Designing a minibinder for a Bacillota acyltransferase

The target is an acyltransferase from Bacillota, or possibly one domain of it. Its site consists mainly of short strands and loops, offering backbone hydrogen bonds and hydrophobic side chains.

Target sequence: MTHDYSWSVLKRKYGYIYGNQRKTVIGNNVFIGWGATILGGSQVGDNVIIGANAVVSGHVDSDSVYAGNPAKKLMTLDEFRVKREKKQLEEAKDVVLEYKRRFNKMPPESELDEYFFLFRKDDNLSAFKEKMELMRNYNVSKKTIQTHKTRFKDYQDFLNYCLKEE

Starting binder, 68 residues: GAYSKRLRLRDRDGRQYVAIIRVDADGNASFSPSDPAQGSIRIDRSSLTDEQLERLRDEFGIVLRRPS

Predicted structure:
Amino acid sequence: MTHDYSWSVLKRKYGYIYGNQRKTVIGNNVFIGWGATILGGSQVGDNVIIGANAVVSGHVDSDSVYAGNPAKKLMTLDEFRVKREKKQLEEAKDVVLEYKRRFNKMPPESELDEYFFLFRKDDNLSAFKEKMELMRNYNVSKKTIQTHKTRFKDYQDFLNYCLKEE
Amino acid sequence: GAYSKRLRLRDRDGRQYVAIIRVDADGNASFSPSDPAQGSIRIDRSSLTDEQLERLRDEFGIVLRRPS
């Protein structure tokens, strides 16, 4: 199959023959947002998030978040992790405050199931085994949970945090 | 010329979906699920068969790097 590259304009104008573009390389665990384009010859690392409608070219660092056209590195994956964890705490607090506003009482712990890691060190993995299986990384998730320090001692400690005025 | 191919991928829940890869003459590739409700695509070598990997390399010029 013959490719007609954009630099064929040079061939038609100047009569010179230009070579093929190098292959595109994509690493492991690369999230590609809706409508994103990876330009030919790009070299994309591992553990990368590419934002929606981004146009990626050249070298893309591993463990990074890229977005835009042309795509640029917005942050490292570790910075993204920290930002996401902070946002999760804010989201969990919002759940508590909204429940209290609506029902004039504190939420039962089940209302915070998605945030259990903030306040429950779980020696029994059965409560979230389904979530770990869905992530298809059960062994890695299990080790992380077993070594993770919870942000709060228990659910009551978390609720006390949420009620502090700041 | 530009052409497109369909690939079967798996989402986080293990469910199969079809991705459309469009490649232009410069080898620029755009990725979209065939069902727009899917939104995004995650590329991971482990979710593809050897045949799919060879097809990506040979037909699309796309190489998925082996995990270290």

All structures and binding outcomes here are computed, not measured. Each step makes replacements in the binder and is compared with the baseline, the best design so far. Only improvements carry forward.

Step 1. F31I and R65Y replace a ring lying against target Ile32 and Ile38 and an arginine salt-bridged to target Asp46. Would they be worth keeping? Result: No, predicted binding declines sharply. No reliable pose emerges. Lost packing or charge pairing could be responsible.

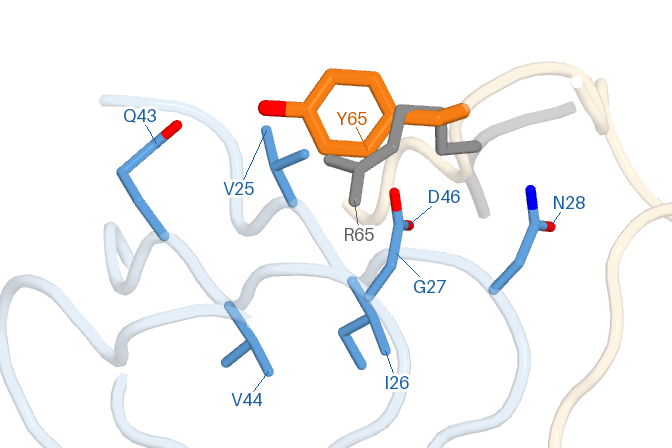
R65Y near target Val25 and Asp46, with the old side chain gray, the new one orange and target residues blue. The close-ups each come from a single predicted structure, whose polar contacts are dashed; the text follows the consensus of the predictions, so the two can differ.

Step 2. D26E and I43N alter an aspartate hydrogen-bonded to target Ser6 and an isoleucine nestled against target Ile26 and Ile32. Is this a stronger or weaker binder? Result: Weaker, as modelled. Its placement is uncertain, but polar asparagine may suit that hydrophobic patch poorly.

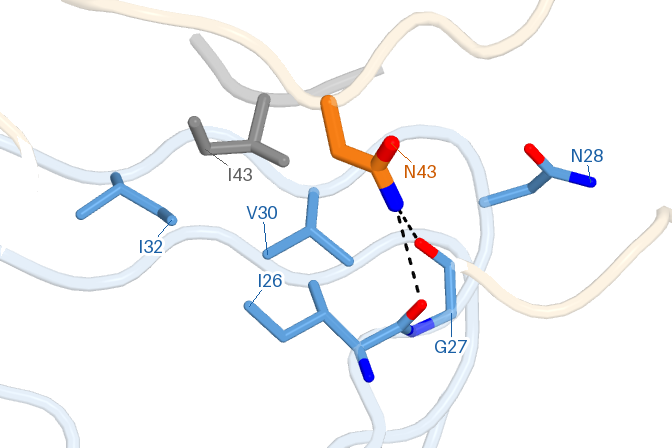
I43N near target Ile26, Val30 and Ile32.

Step 3. R10Y, N28D, A29T and I41A come together. Binder Arg10 lies near target Arg136, binder Asn28 contacts target Leu39 and Gly40, and the other two make backbone hydrogen bonds with target Ile38 and Ile32. Would you keep this variant or drop it? Result: Drop it; predicted binding suffers. Without a dependable pose, the cause stays unresolved.

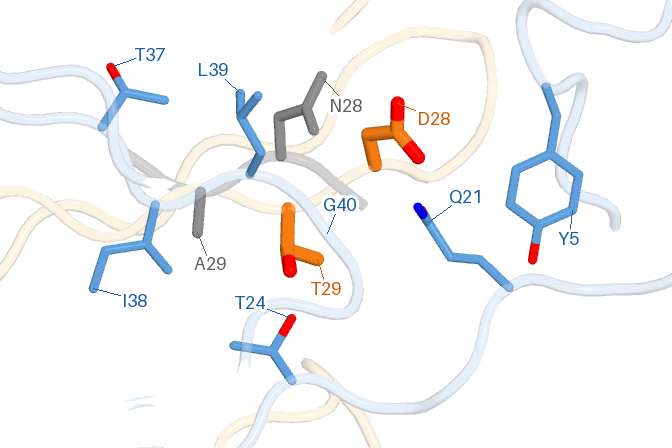
N28D and A29T, overlaid on the earlier pose, near target Ile38, Leu39 and Gly40.

Step 4. R12P and R42W replace two arginines, the first grazing target Met135 and the second target Asn29, Val30 and Phe31. What does this do to affinity? Result: It raises predicted affinity, and both replacements enter the baseline. Binder Trp42 rests against target Asn29 and Phe31 and hydrogen-bonds to the former. Binder Pro12 makes only faint contacts, and binder Asp26 loses its hold on target Ser6. The broad indole ring plausibly helps, though neither replacement is tested alone.

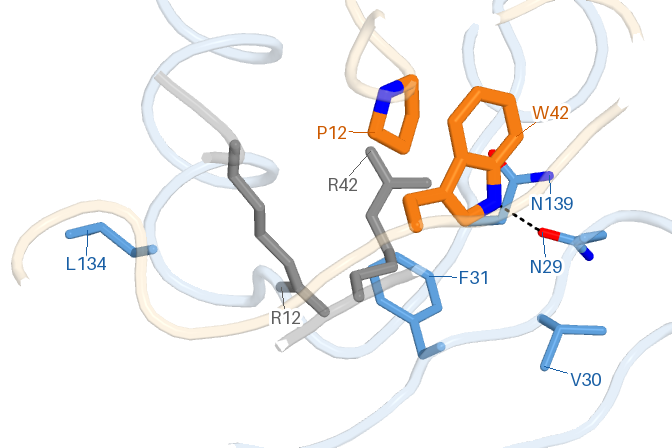
R42W and R12P near target Asn29, Phe31 and Asn139.

Step 5. R57E reverses a charge on the binder's helix, where arginine brushes target Lys23. Is it worth adopting? Result: Not especially; predicted binding barely changes. The glutamate packs against that lysine and forms a salt bridge, whose benefit may be offset by the cost of shedding water.

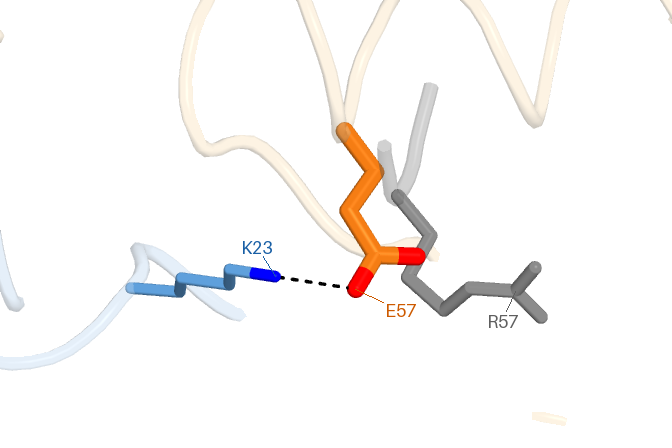
R57E beside target Lys23.

Step 6. F31M replaces the strand phenylalanine that meets target Ile32 and Ile38. Would you call the variant stronger or weaker? Result: Neither; computed binding is comparable. Methionine packs only against target Ile32, suggesting that a flexible hydrophobic chain can stand in for the ring.

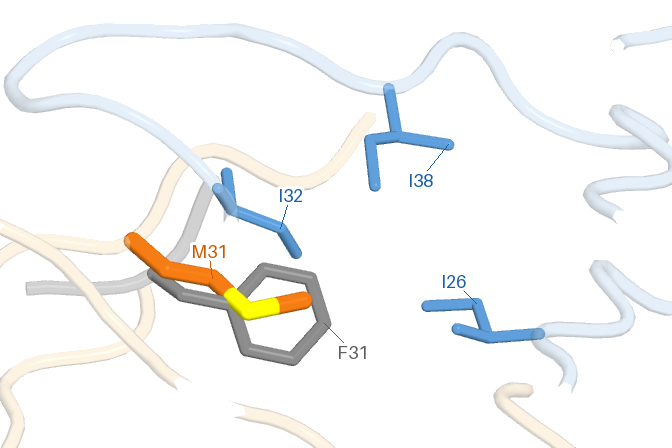
F31M near target Ile32 and Ile38.

Step 7. I43F and R65E change the isoleucine against target Ile26 and Ile32 and the arginine paired with target Asp46. Keep or drop? Result: Either way; predicted binding hardly shifts, so the baseline stays. Phenylalanine preserves the packing, the salt bridge disappears, and binder Phe31 gains a backbone bond to target Gly35. Gains and losses may cancel.

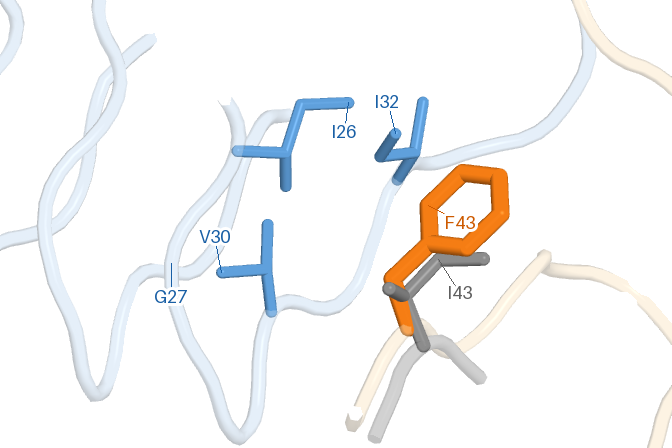
I43F near target Ile26 and Ile32.

Step 8. S40G removes a strand side chain in light contact with target Phe31, Ile32 and Gly33. What happens to affinity? Result: Predicted affinity rises, and S40G joins the baseline. Glycine adds only a faint contact with target Trp34, which does not explain the gain. Perhaps its backbone freedom helps the strands fit together.

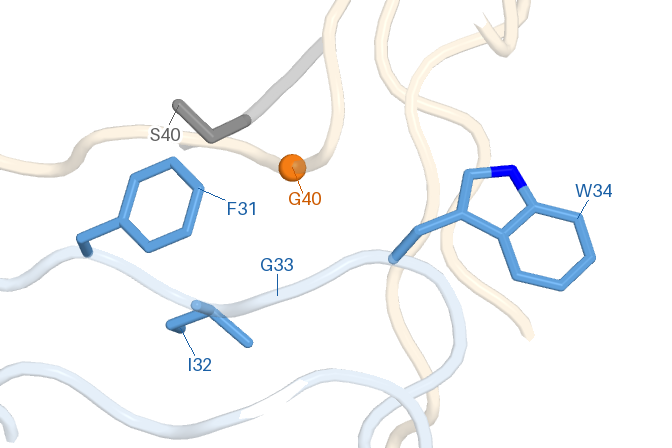
S40G near target Phe31, Gly33 and Trp34.

Step 9. A29R and R57W replace an alanine backbone-bonded to target Ile38 and an arginine leaning on target Lys23. Would they be worth keeping? Result: Not especially; modelled binding is much the same. Both contacts persist, and binder Arg29 adds a hydrogen bond to the backbone of target Arg22, apparently with little net benefit.

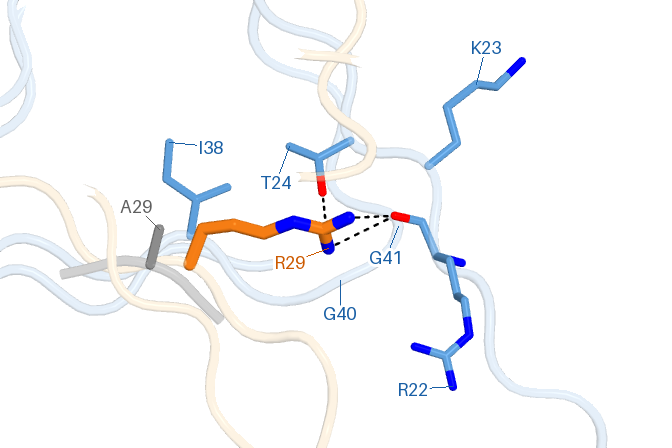
A29R near target Arg22 and Ile38.

Step 10. D24N, D26N, T49L and L64A affect peripheral positions. Binder Asp26 skims target His3 and Gly40, binder Leu64 skims target Ile26, and the others lack steady contacts. Stronger or weaker? Result: Neither, by prediction. All four positions remain peripheral, while contacts gained and lost elsewhere may balance.

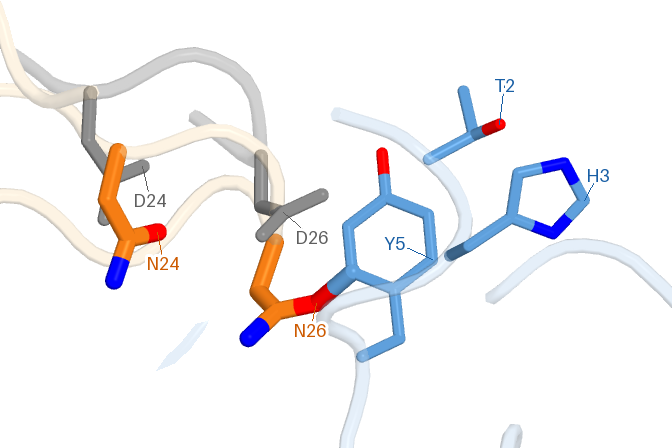
D26N and D24N near target His3 and Tyr5.

Step 11. P33A, G39P, I41V and D50E are combined. Binder Pro33 and Gly39 contact target Trp34, binder Ile41 meets target Ile32, and binder Asp50 has no steady partner. Would you keep or drop them? Result: Keep them; predicted binding improves, making this the baseline. Binder Pro39 adds packing against target Phe31 and retains its backbone bond to target Trp34, which binder Ala33 also touches. Binder Val41 keeps only its backbone bond. Proline may steady the loop, but its contribution is not isolated.

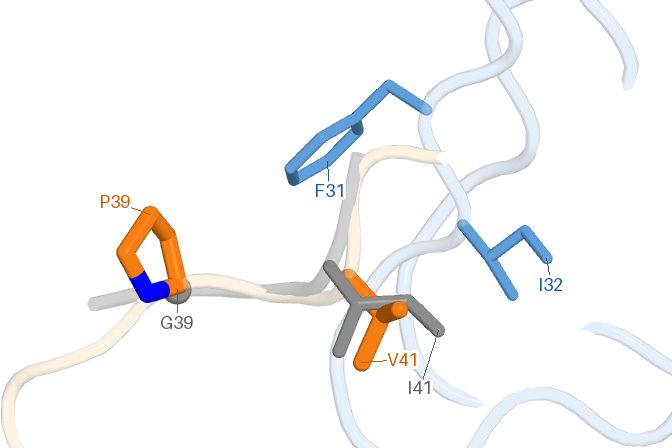
G39P and I41V near target Phe31 and Ile32, with the old binder overlaid on the new pose.

Step 12. D26N, G40S, V63A and R65K alter two lightly contacting residues, a valine against target Lys23 and the arginine paired with target Asp46. What do they do to affinity? Result: They reduce predicted affinity. Lysine keeps the salt bridge and serine adds contacts, but binder Ala63 loses its packing, as do binder Ser32 and Ala33 against target Trp34. Reversing step 8 probably contributes.

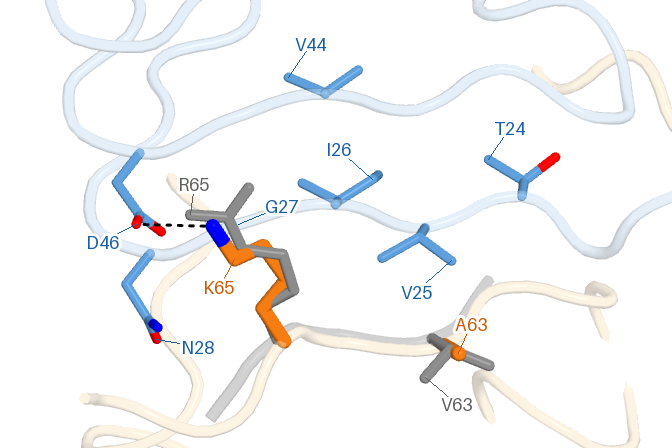
R65K and V63A near target Thr24, Ile26 and Asp46.

Step 13. A29S, G61A, R66L and P67L change two residues backbone-bonded to target Ile38 and Thr24, respectively, and two that graze target Asn28. Are they worth adopting? Result: No, predicted binding falls steeply. The binder cannot be placed reliably. Its loop may need glycine at position 61, though any of the four could matter.

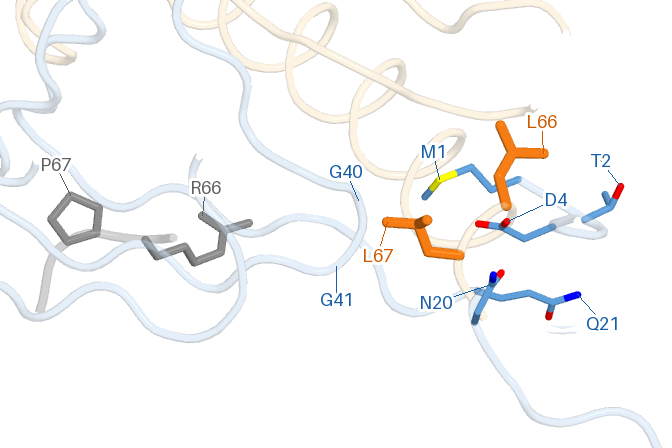
P67L and R66L, overlaid on the earlier pose, with target Met1, Gln21 and Gly40.

Step 14. F60Y adds a hydroxyl to a helix residue with no lasting target contact. Is the binder stronger or weaker? Result: Neither; expected binding is comparable. Tyrosine also finds no steady partner, which probably explains the indifference.

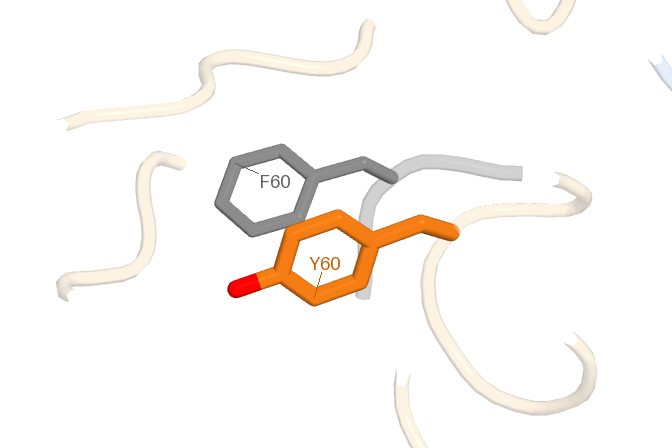
F60Y, with no target residue close enough to draw.

Step 15. F31Y, A33L, Q38F and P39V come together. Binder Phe31 lies against target Ile32 and Ile38; the other three touch target Trp34, and the proline also meets target Phe31. Keep or drop? Result: Drop them; predicted binding suffers greatly. Binder Tyr31 and Leu33 retain the earlier contacts, binder Phe38 has no steady ones, and binder Val39 loses the proline's packing. These modest changes hardly explain the fall; a looser loop or a hydroxyl among hydrophobic groups might contribute.

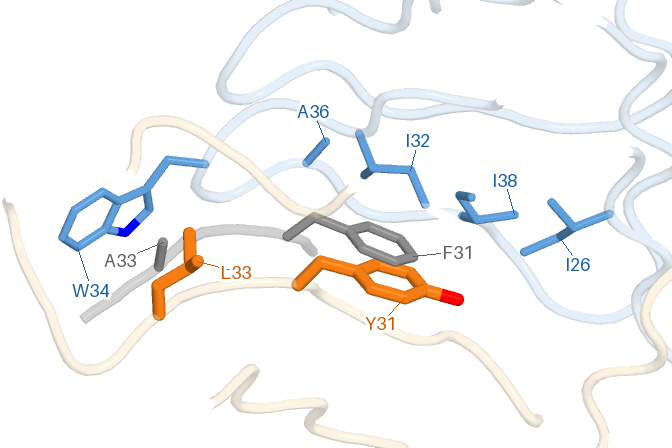
F31Y and A33L near target Ile32, Trp34 and Ile38.

Step 16. S30T and F60Y replace a strand serine against target Thr37 and a phenylalanine without steady contacts. What do they do to affinity? Result: They leave predicted affinity about level. Threonine hydrogen-bonds to target Thr37 and packs against target Gly35, while binder Trp42 regains packing with target Phe31. The new contacts may be worth little more than the old.

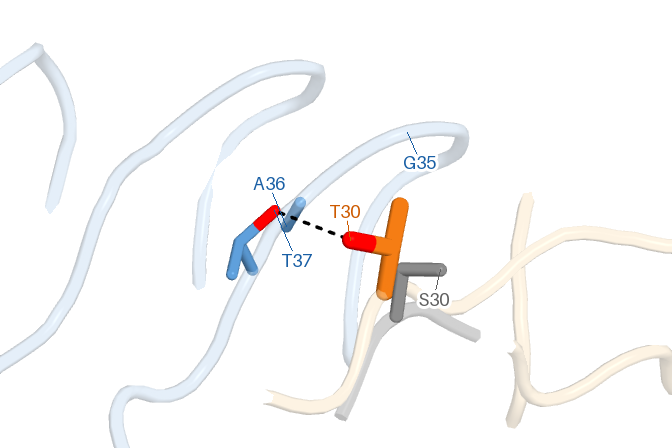
S30T near target Gly35 and Thr37.

Step 17. A33I, G40S, V41E and R45L alter two small residues near target Trp34 and two whose backbones bond to target Ile32 and Asn28, respectively. Would they be worth keeping? Result: No, computed binding declines sharply. No trustworthy pose remains. A charge near hydrophobic target Ile32, or crowding around target Trp34, could be responsible.

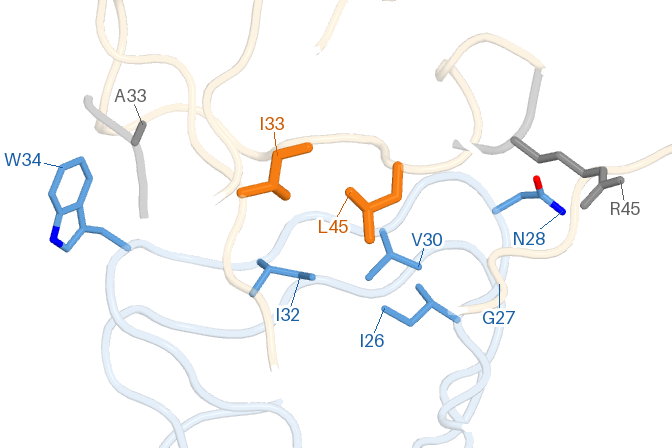
R45L and A33I, overlaid on the earlier pose, near target Asn28 and Trp34.

The best design comes from step 11 and is predicted to bind far better than the start. It carries R12P, P33A, G39P, S40G, I41V, R42W and D50E.

Final sequence: GAYSKRLRLRDPDGRQYVAIIRVDADGNASFSASDPAQPGVWIDRSSLTEEQLERLRDEFGIVLRRPS

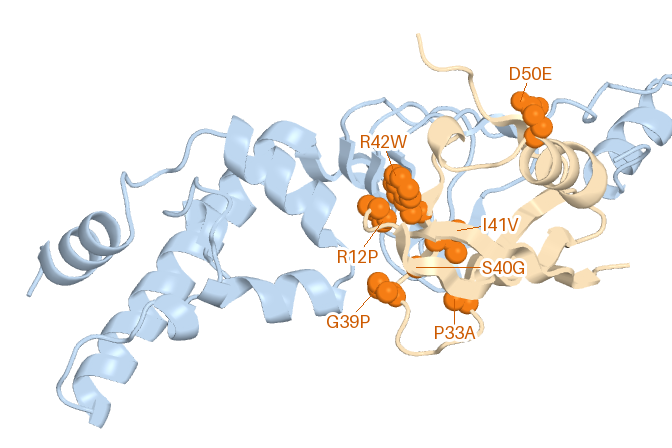
The final complex, with the target pale blue, the binder pale orange and side chains that differ from the start as orange spheres.

What does this target want? The predictions favor extensive backbone pairing: binder positions 29 and 31 with target Gly35, Ala36 and Ile38; positions 39, 41 and 43 along target Asn29 to Trp34; and positions 61, 63 and 65 with target Thr24 and Ile26.

On that framework, they favor hydrophobic binder side chains at 31 (phenylalanine or methionine), 43 and 62 to cover the target's isoleucines. Glycine at binder position 40 is the one gain shown in isolation. Binder Trp42 and Pro39, beside target Asn29 and Phe31, have support only as parts of combinations. Binder Val63 packs against target Lys23, and binder Arg65 pairs with target Asp46, although one variant loses that salt bridge without net predicted cost.

The predictions advise caution with polar replacements at binder positions 31, 41 and 43, bulky ones at 33, and loss of glycine at 61, all on evidence from grouped replacements. An extra salt bridge or hydrogen bond is no guarantee of better predicted binding.